Side-chain changes in a minibinder against a glutamine amidotransferase domain

The target is a CobB/CobQ-like glutamine amidotransferase domain-containing protein.

Target sequence: MVAVAGGAAFTFSYAEHTELLTAAGARVVPFDPLRDERLPEGTGGLVIGGGFPEVYAPELSANEPLREAVAELAASGAPIAAECAGLLYLARSLDGEPMCGVLTAEARMSERLTLGYREAVAISDTALAAAGTRVRGHEFHRTTIVPGAGAEPAWGLVHPERRTEGFAQGNVHASYLHVHWASVPGAASRFADRCVSPAR

Starting binder sequence: GDVTFPFYGPPELRELFTLKGEDAEDLKRLAREQEMDAVRAMEFVYLLAAEQHPEHAEEIFAQRDRNAAAGVDYSDVLDIVYADN

Predicted starting complex, target first:
Amino acid sequence: MVAVAGGAAFTFSYAEHTELLTAAGARVVPFDPLRDERLPEGTGGLVIGGGFPEVYAPELSANEPLREAVAELAASGAPIAAECAGLLYLARSLDGEPMCGVLTAEARMSERLTLGYREAVAISDTALAAAGTRVRGHEFHRTTIVPGAGAEPAWGLVHPERRTEGFAQGNVHASYLHVHWASVPGAASRFADRCVSPAR
Amino acid sequence: GDVTFPFYGPPELRELFTLKGEDAEDLKRLAREQEMDAVRAMEFVYLLAAEQHPEHAEEIFAQRDRNAAAGVDYSDVLDIVYADN
């Protein structure tokens, strides 16, 4: 079963993820990180899309039981796909408010708007894509995260400029880049196949 | 000044699609740099509108989804984004 974050903090959910995961044979269950203190029972993978976590950072931080559950899920080796706001939620902190701490990275609000389309390549085999897979996506945020890429980056950005971006640690894939999974052959099946049995 | 973008929905939503001038200028510049088409530019208009009005984000995205389902033509957004080159 794949949990998909929604609610006021994660409002940029793409129905595409749910449709593609369902077609790949996964059961998809929504939850709201602002209201739910637990992941849905039987969660074996997690998808966290875009939204406005910076507006709700104190409320997300105050939900310690859920933040701990997400960190435990990551540690269990379950696949987690986090894009943009999802990246910030998995960071150690956002504007000093503790987040899930899955990633050893600190996020902050920035005065600069970052938006635009990107072309990227998977540098290694990840939860979403085989090495060499090319994707297109976009960035939209007013944040910075330090470091901006892990020892194993989520992507190698190739347009408009070349740089590494994001985090691909174990089965966690976290990036600012929003990617339409329909444009990535087999992404939903690849993610679903990595889903684990729930921890007891 | 603030810039009102096409919103392709009920007149009640018009104010939600008036973007702060600084953000509108950033969008225009970035759209030119990346040669964005209407669909891509309008995607960022929805995102900026939702960021300016987080309490209305669900309503804004519901309108986005209705417009996508209806096959709305966003060509008019290019008149604003590429004005005065």

All structures and outcomes described here are computed predictions, unverified by measurement.

1. R40E/F61L is predicted to improve binding over the starting design. In binder helix 3, Glu40 lies against target Tyr117 as arginine does, and adds a salt bridge to target Arg136. In helix 4, the smaller Leu61 keeps contact with target Phe12 but gives up Thr11. This variant alone cannot apportion the gain. It becomes the parent sequence, on which further changes are made.

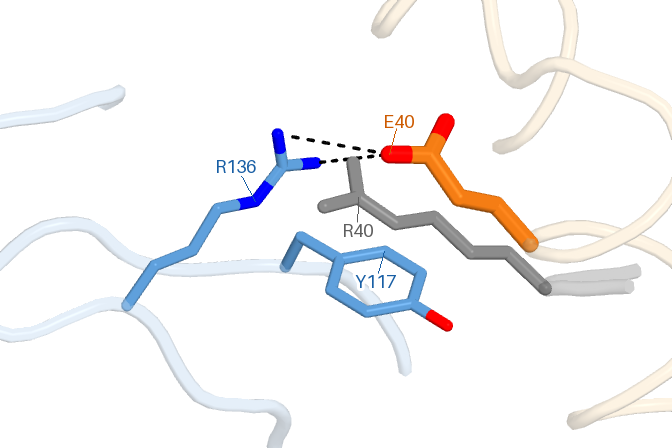
R40E, with the old side chain in gray, the new one in orange, and target Tyr117 and Arg136 in blue. In every panel, a dashed line is a polar contact in that particular model; some don't hold up in repeat predictions, and the text doesn't count them.

2. In simulations of the complex, the R64V variant is predicted to bind less favorably than the parent sequence. Neither side chain at this helix 4 position touches the target steadily. Binder Glu43 loses contact with target His138, but the contacts offer no direct explanation. Arg64 stays.

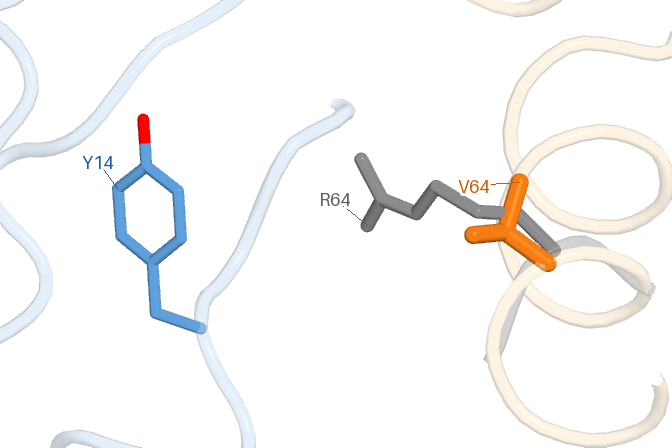
R64V, shown with target Tyr14.

3. Relative to the parent sequence, E43L/F44D seems to strongly disfavor complex formation in the model. In helix 3, position 43 exchanges contact with target His138 for a glancing approach to Tyr117. Binder Phe44 spans target Leu115, Gly116, Tyr117, His138 and Phe140, whereas aspartate reaches only Leu115. Replacing a ring with a charge on this largely nonpolar surface is the likely cost, though neither change is isolated. Both are dropped.

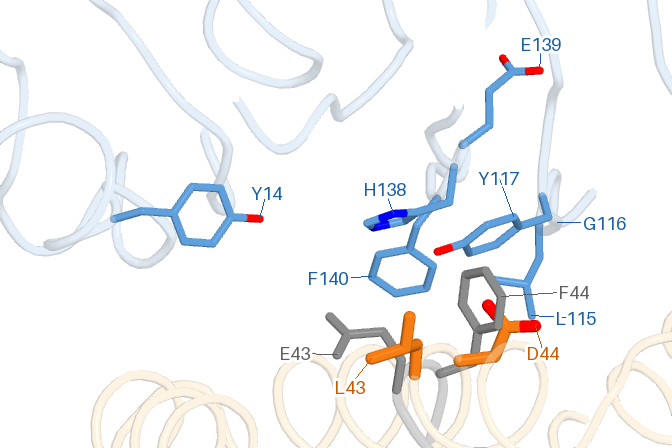
E43L/F44D, with target residues including Leu115, Tyr117, His138 and Phe140.

4. L47I/L48Y is expected to impair binding severely. In the parent sequence, both helix 3 leucines rest on target Phe140, and Leu47 also meets target His138. The variant cannot be placed reliably on the target, so its contacts are unknown. Isoleucine's branching near the backbone or tyrosine's bulk may spoil the fit. The leucines stay.

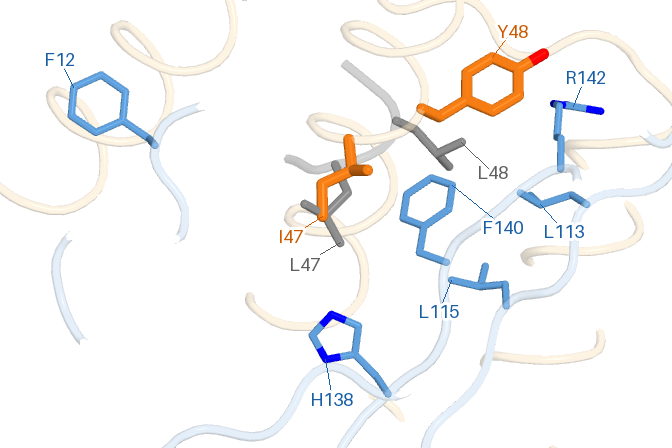
L47I/L48Y, with target residues including Phe12, Leu115, His138 and Phe140.

5. In the modelled complex, the L61F variant binds about as favorably as the parent sequence. Restoring phenylalanine in helix 4 recovers target Thr11 alongside Phe12. Binder Ala50 replaces Pro54 against target Phe52, and binder Leu27 leaves target Leu115. Since this reversal costs little or nothing, R40E probably accounts for the gain in variant 1. Leu61 is retained.

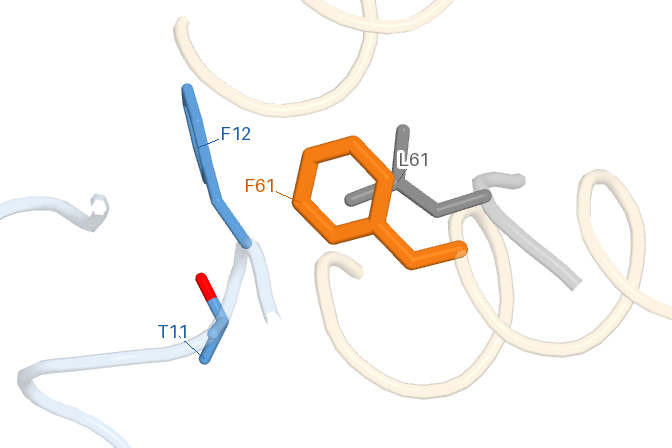
L61F, shown with target Thr11 and Phe12.

6. Relative to the parent sequence, Q34E seems to leave predicted complex formation essentially unaffected. Both side chains at this helix 2 position touch target Gly116 and hydrogen-bond to the backbone of Tyr117. Glutamate gains a salt bridge to target Arg118 but loses packing against Tyr117, and these effects may cancel. Gln34 stays.

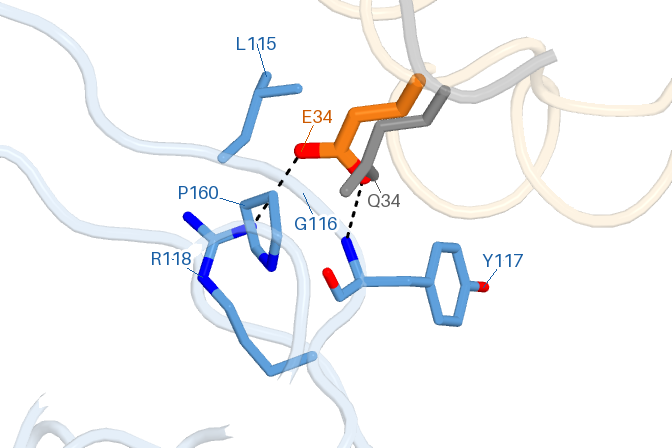
Q34E, with target residues including Gly116, Tyr117 and Arg118.

7. M36L probably improves binding, according to the model. In the loop between binder helices 2 and 3, methionine only grazes target Leu115 and Gly116, whereas leucine settles against Tyr117. Binder Leu30 also gains target Gly116 and binder Arg64 gains target Tyr14, although binder Leu27 and Pro54 lose contacts. The compact, less flexible leucine may suit the aromatic surface better. This variant becomes the parent sequence.

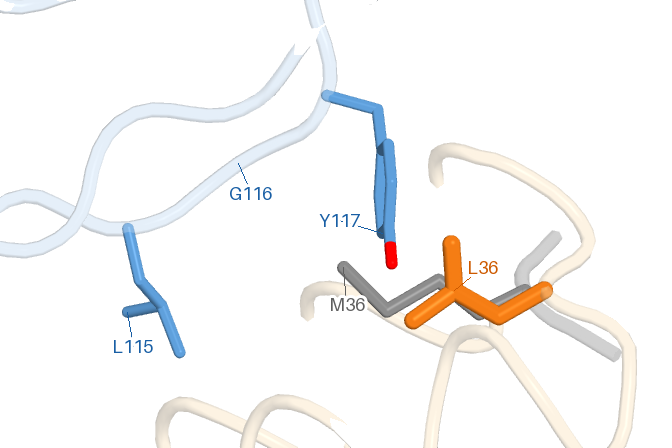
M36L, shown with target Leu115, Gly116 and Tyr117.

8. In simulations, the Q34E/L47I variant is computed to bind far less favorably than the parent sequence. Before the changes, binder Gln34 engages target Tyr117, and binder Leu47 sits among target Phe12, His138 and Phe140. Afterward, no dependable arrangement of the complex emerges. Q34E alone is neutral in variant 6, so suspicion falls on L47I, which variant 4 shares. Neither change is kept.

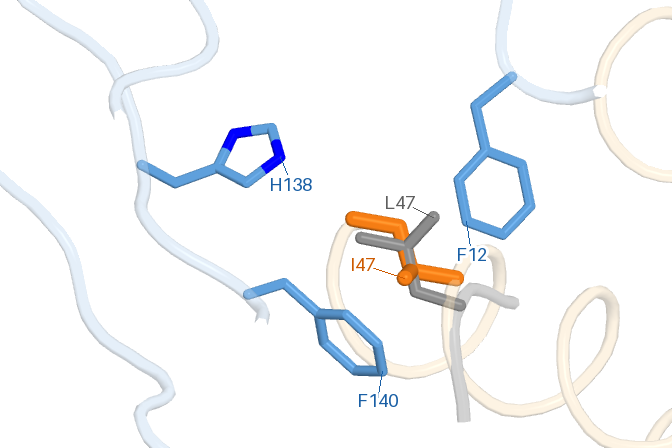
L47I, shown with target Phe12, His138 and Phe140.

9. Compared with the parent sequence, E40W/L47V is predicted to greatly disfavor complex formation. In helix 3, Trp40 covers target Tyr117, Gly137 and His138 but forfeits the salt bridge to Arg136 and a backbone hydrogen bond to Tyr117. Binder Val47 retains target Phe140 while losing Phe12 and His138, and binder Leu36 leaves target Tyr117. Either the bulky tryptophan or the short, branched valine could be responsible, and both are discarded.

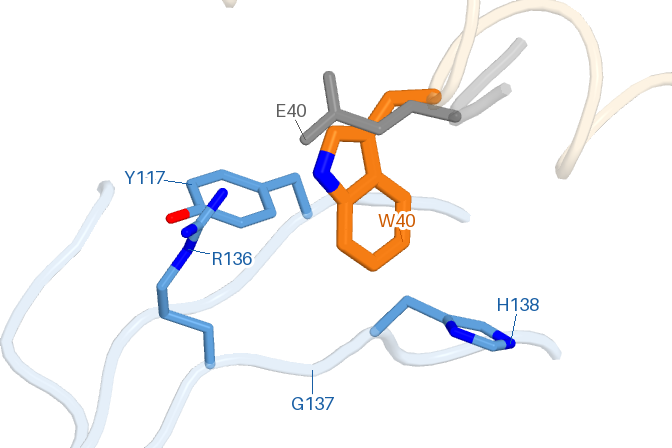
E40W, shown with target Tyr117, Arg136, Gly137 and His138.

10. D23W/A50G is expected to impair binding sharply. In helix 2, Trp23 still touches target Leu113 and Arg142 but cannot form aspartate's salt bridge with the arginine. In helix 3, Gly50 loses alanine's contact with target Phe12 and merely brushes Phe52. The missing charge pair and glycine's tendency to loosen helices may both contribute. The parent sequence stands.

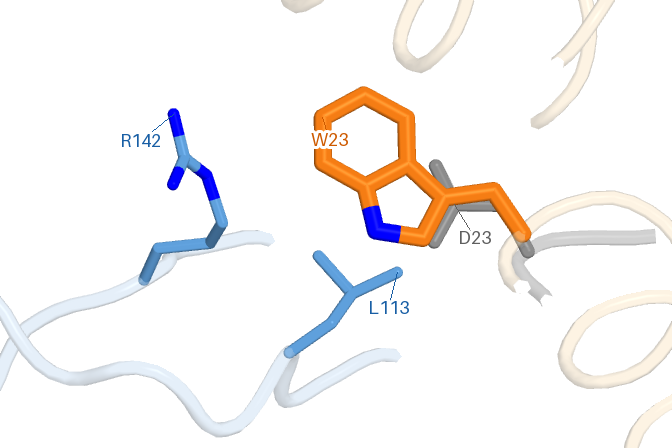
D23W, shown with target Leu113 and Arg142.

11. In the simulated complex, the L47F variant is predicted to bind less favorably than the parent sequence. Like leucine, phenylalanine meets target Phe12, His138 and Phe140. However, binder Glu40 loses its backbone hydrogen bond to target Tyr117, and binder Glu43 and Arg64 part from target His138 and Tyr14, respectively. The larger ring may fit only by displacing its surroundings. Leu47 stays.

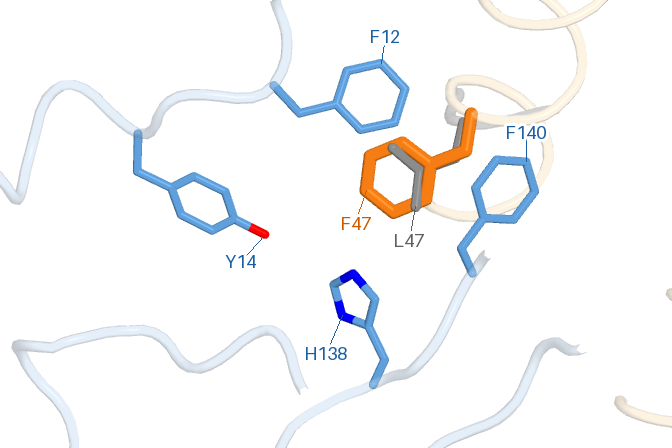
L47F, shown with target Phe12, Tyr14, His138 and Phe140.

12. Relative to the parent sequence, A50Y seems to disfavor complex formation in the model. Tyrosine in helix 3 keeps alanine's contact with target Phe12, adds Phe52 and hydrogen-bonds to Thr11. Meanwhile, binder Asp23, Glu43 and Phe44 lose target Leu113, His138 and Phe140, respectively. The added bulk apparently gains local contacts at the expense of the wider fit. Ala50 is retained.

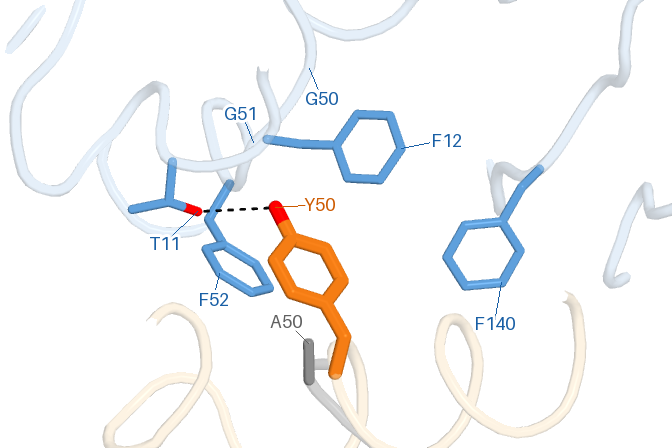
A50Y, with target residues including Thr11, Phe12 and Phe52.

13. D26Q/A57Y is predicted to impair binding greatly. Both original residues only skim the target. Gln26 in helix 2 now rests against target Leu113 and hydrogen-bonds to its backbone, while Tyr57 in helix 4 reaches target Thr11, Phe12 and Phe52. The contacts lost in variant 12 disappear again, suggesting that a bulky ring on this patch shifts the binder, although D26Q may share the blame. Neither change is kept.

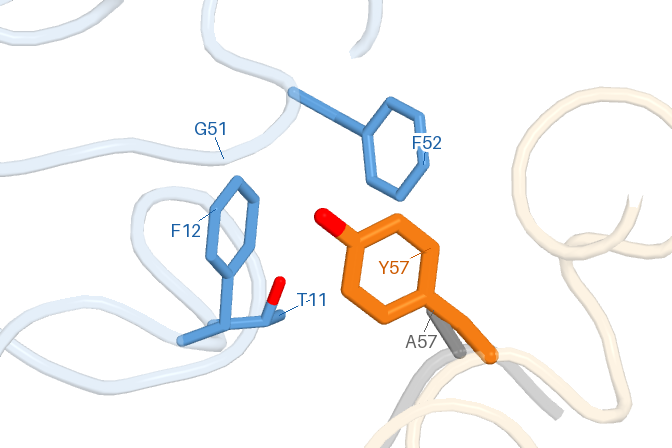
A57Y, shown with target Thr11, Phe12, Gly51 and Phe52.

14. In simulations, the L30V/E40K variant is predicted to bind more favorably than the parent sequence. Val30 in helix 2 keeps target Leu115 but releases Gly116, and nearby binder Asp26 and Leu27 gain target Leu113 and Leu115, respectively. Binder Lys40 preserves the packing and backbone hydrogen bond with target Tyr117 but loses the salt bridge to Arg136, which thus appears dispensable. Binder Asp23, Phe44 and Arg64 also shed some packing. The smaller valine may let helix 2 sit closer, but neither change is isolated. This variant becomes the parent sequence.

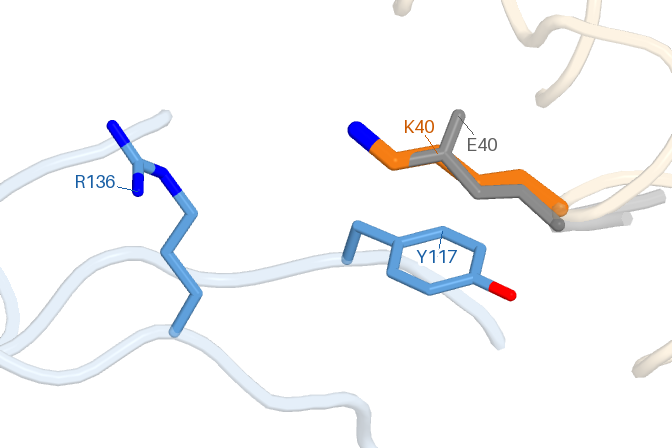
E40K, shown with target Tyr117 and Arg136.

15. Relative to the parent sequence, Q34E/L47A seems to disfavor formation of the modelled complex. Binder Glu34 again trades packing on target Tyr117 for a salt bridge to Arg118. Binder Ala47 reaches target Phe140 but no longer Phe12 or His138, and binder Lys40 loses its backbone hydrogen bond. Given the earlier neutrality of Q34E, underfilling the space among the target's rings is the likelier cause. Both changes are dropped.

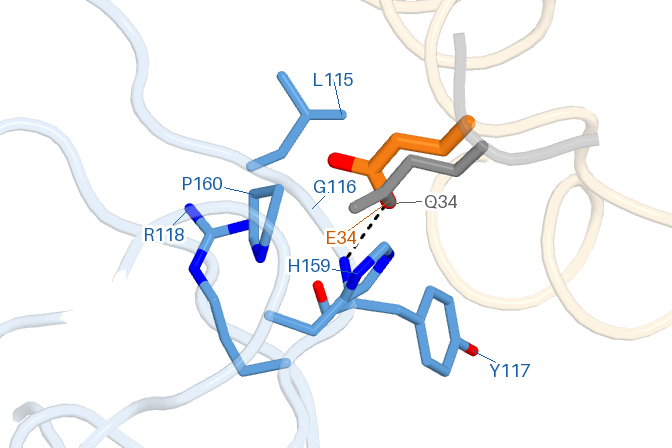
Q34E, with target residues including Gly116, Tyr117 and Arg118.

The best design is variant 14, which differs from the start by L30V/M36L/R40K/F61L. It is predicted to bind far more favorably than the start, with a confidently modelled interface.

Final binder sequence: GDVTFPFYGPPELRELFTLKGEDAEDLKRVAREQELDAVKAMEFVYLLAAEQHPEHAEEILAQRDRNAAAGVDYSDVLDIVYADN

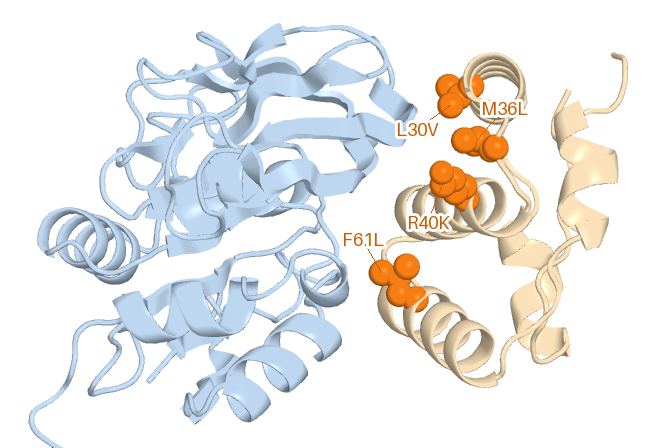
The whole final complex, with the target in pale blue, the binder in pale orange, and side chains that differ from the start as orange spheres.

The predictions favor a binder with a closely fitted nonpolar face on helix 3. Its Phe44 lies across target Leu115, Gly116, Tyr117 and His138, its Leu47 sits among target Phe12, His138 and Phe140, and its Leu48 rests on target Phe140. Shape appears especially important at position 47, where every variant carrying isoleucine, valine, phenylalanine or alanine fares worse.

Around this center, the favored binder surrounds target Tyr117 with a hydrogen-bonding Gln34, a nonpolar Leu36 and Lys40, the last introduced together with Val30 against target Leu115. The binder's acidic Asp23 and Glu51 pair with target Arg142, although Glu51 is never varied. Binder position 34 also accepts glutamate, and position 61 takes leucine or phenylalanine.

The predictions argue against tyrosine at binder position 50 and, less certainly because the changes come in pairs, against aspartate at 44, tryptophan at 23 or 40, glycine at 50 and tyrosine at 48 or 57. They favor preserving the fit of the central side chains over adding bulk to reach new contacts.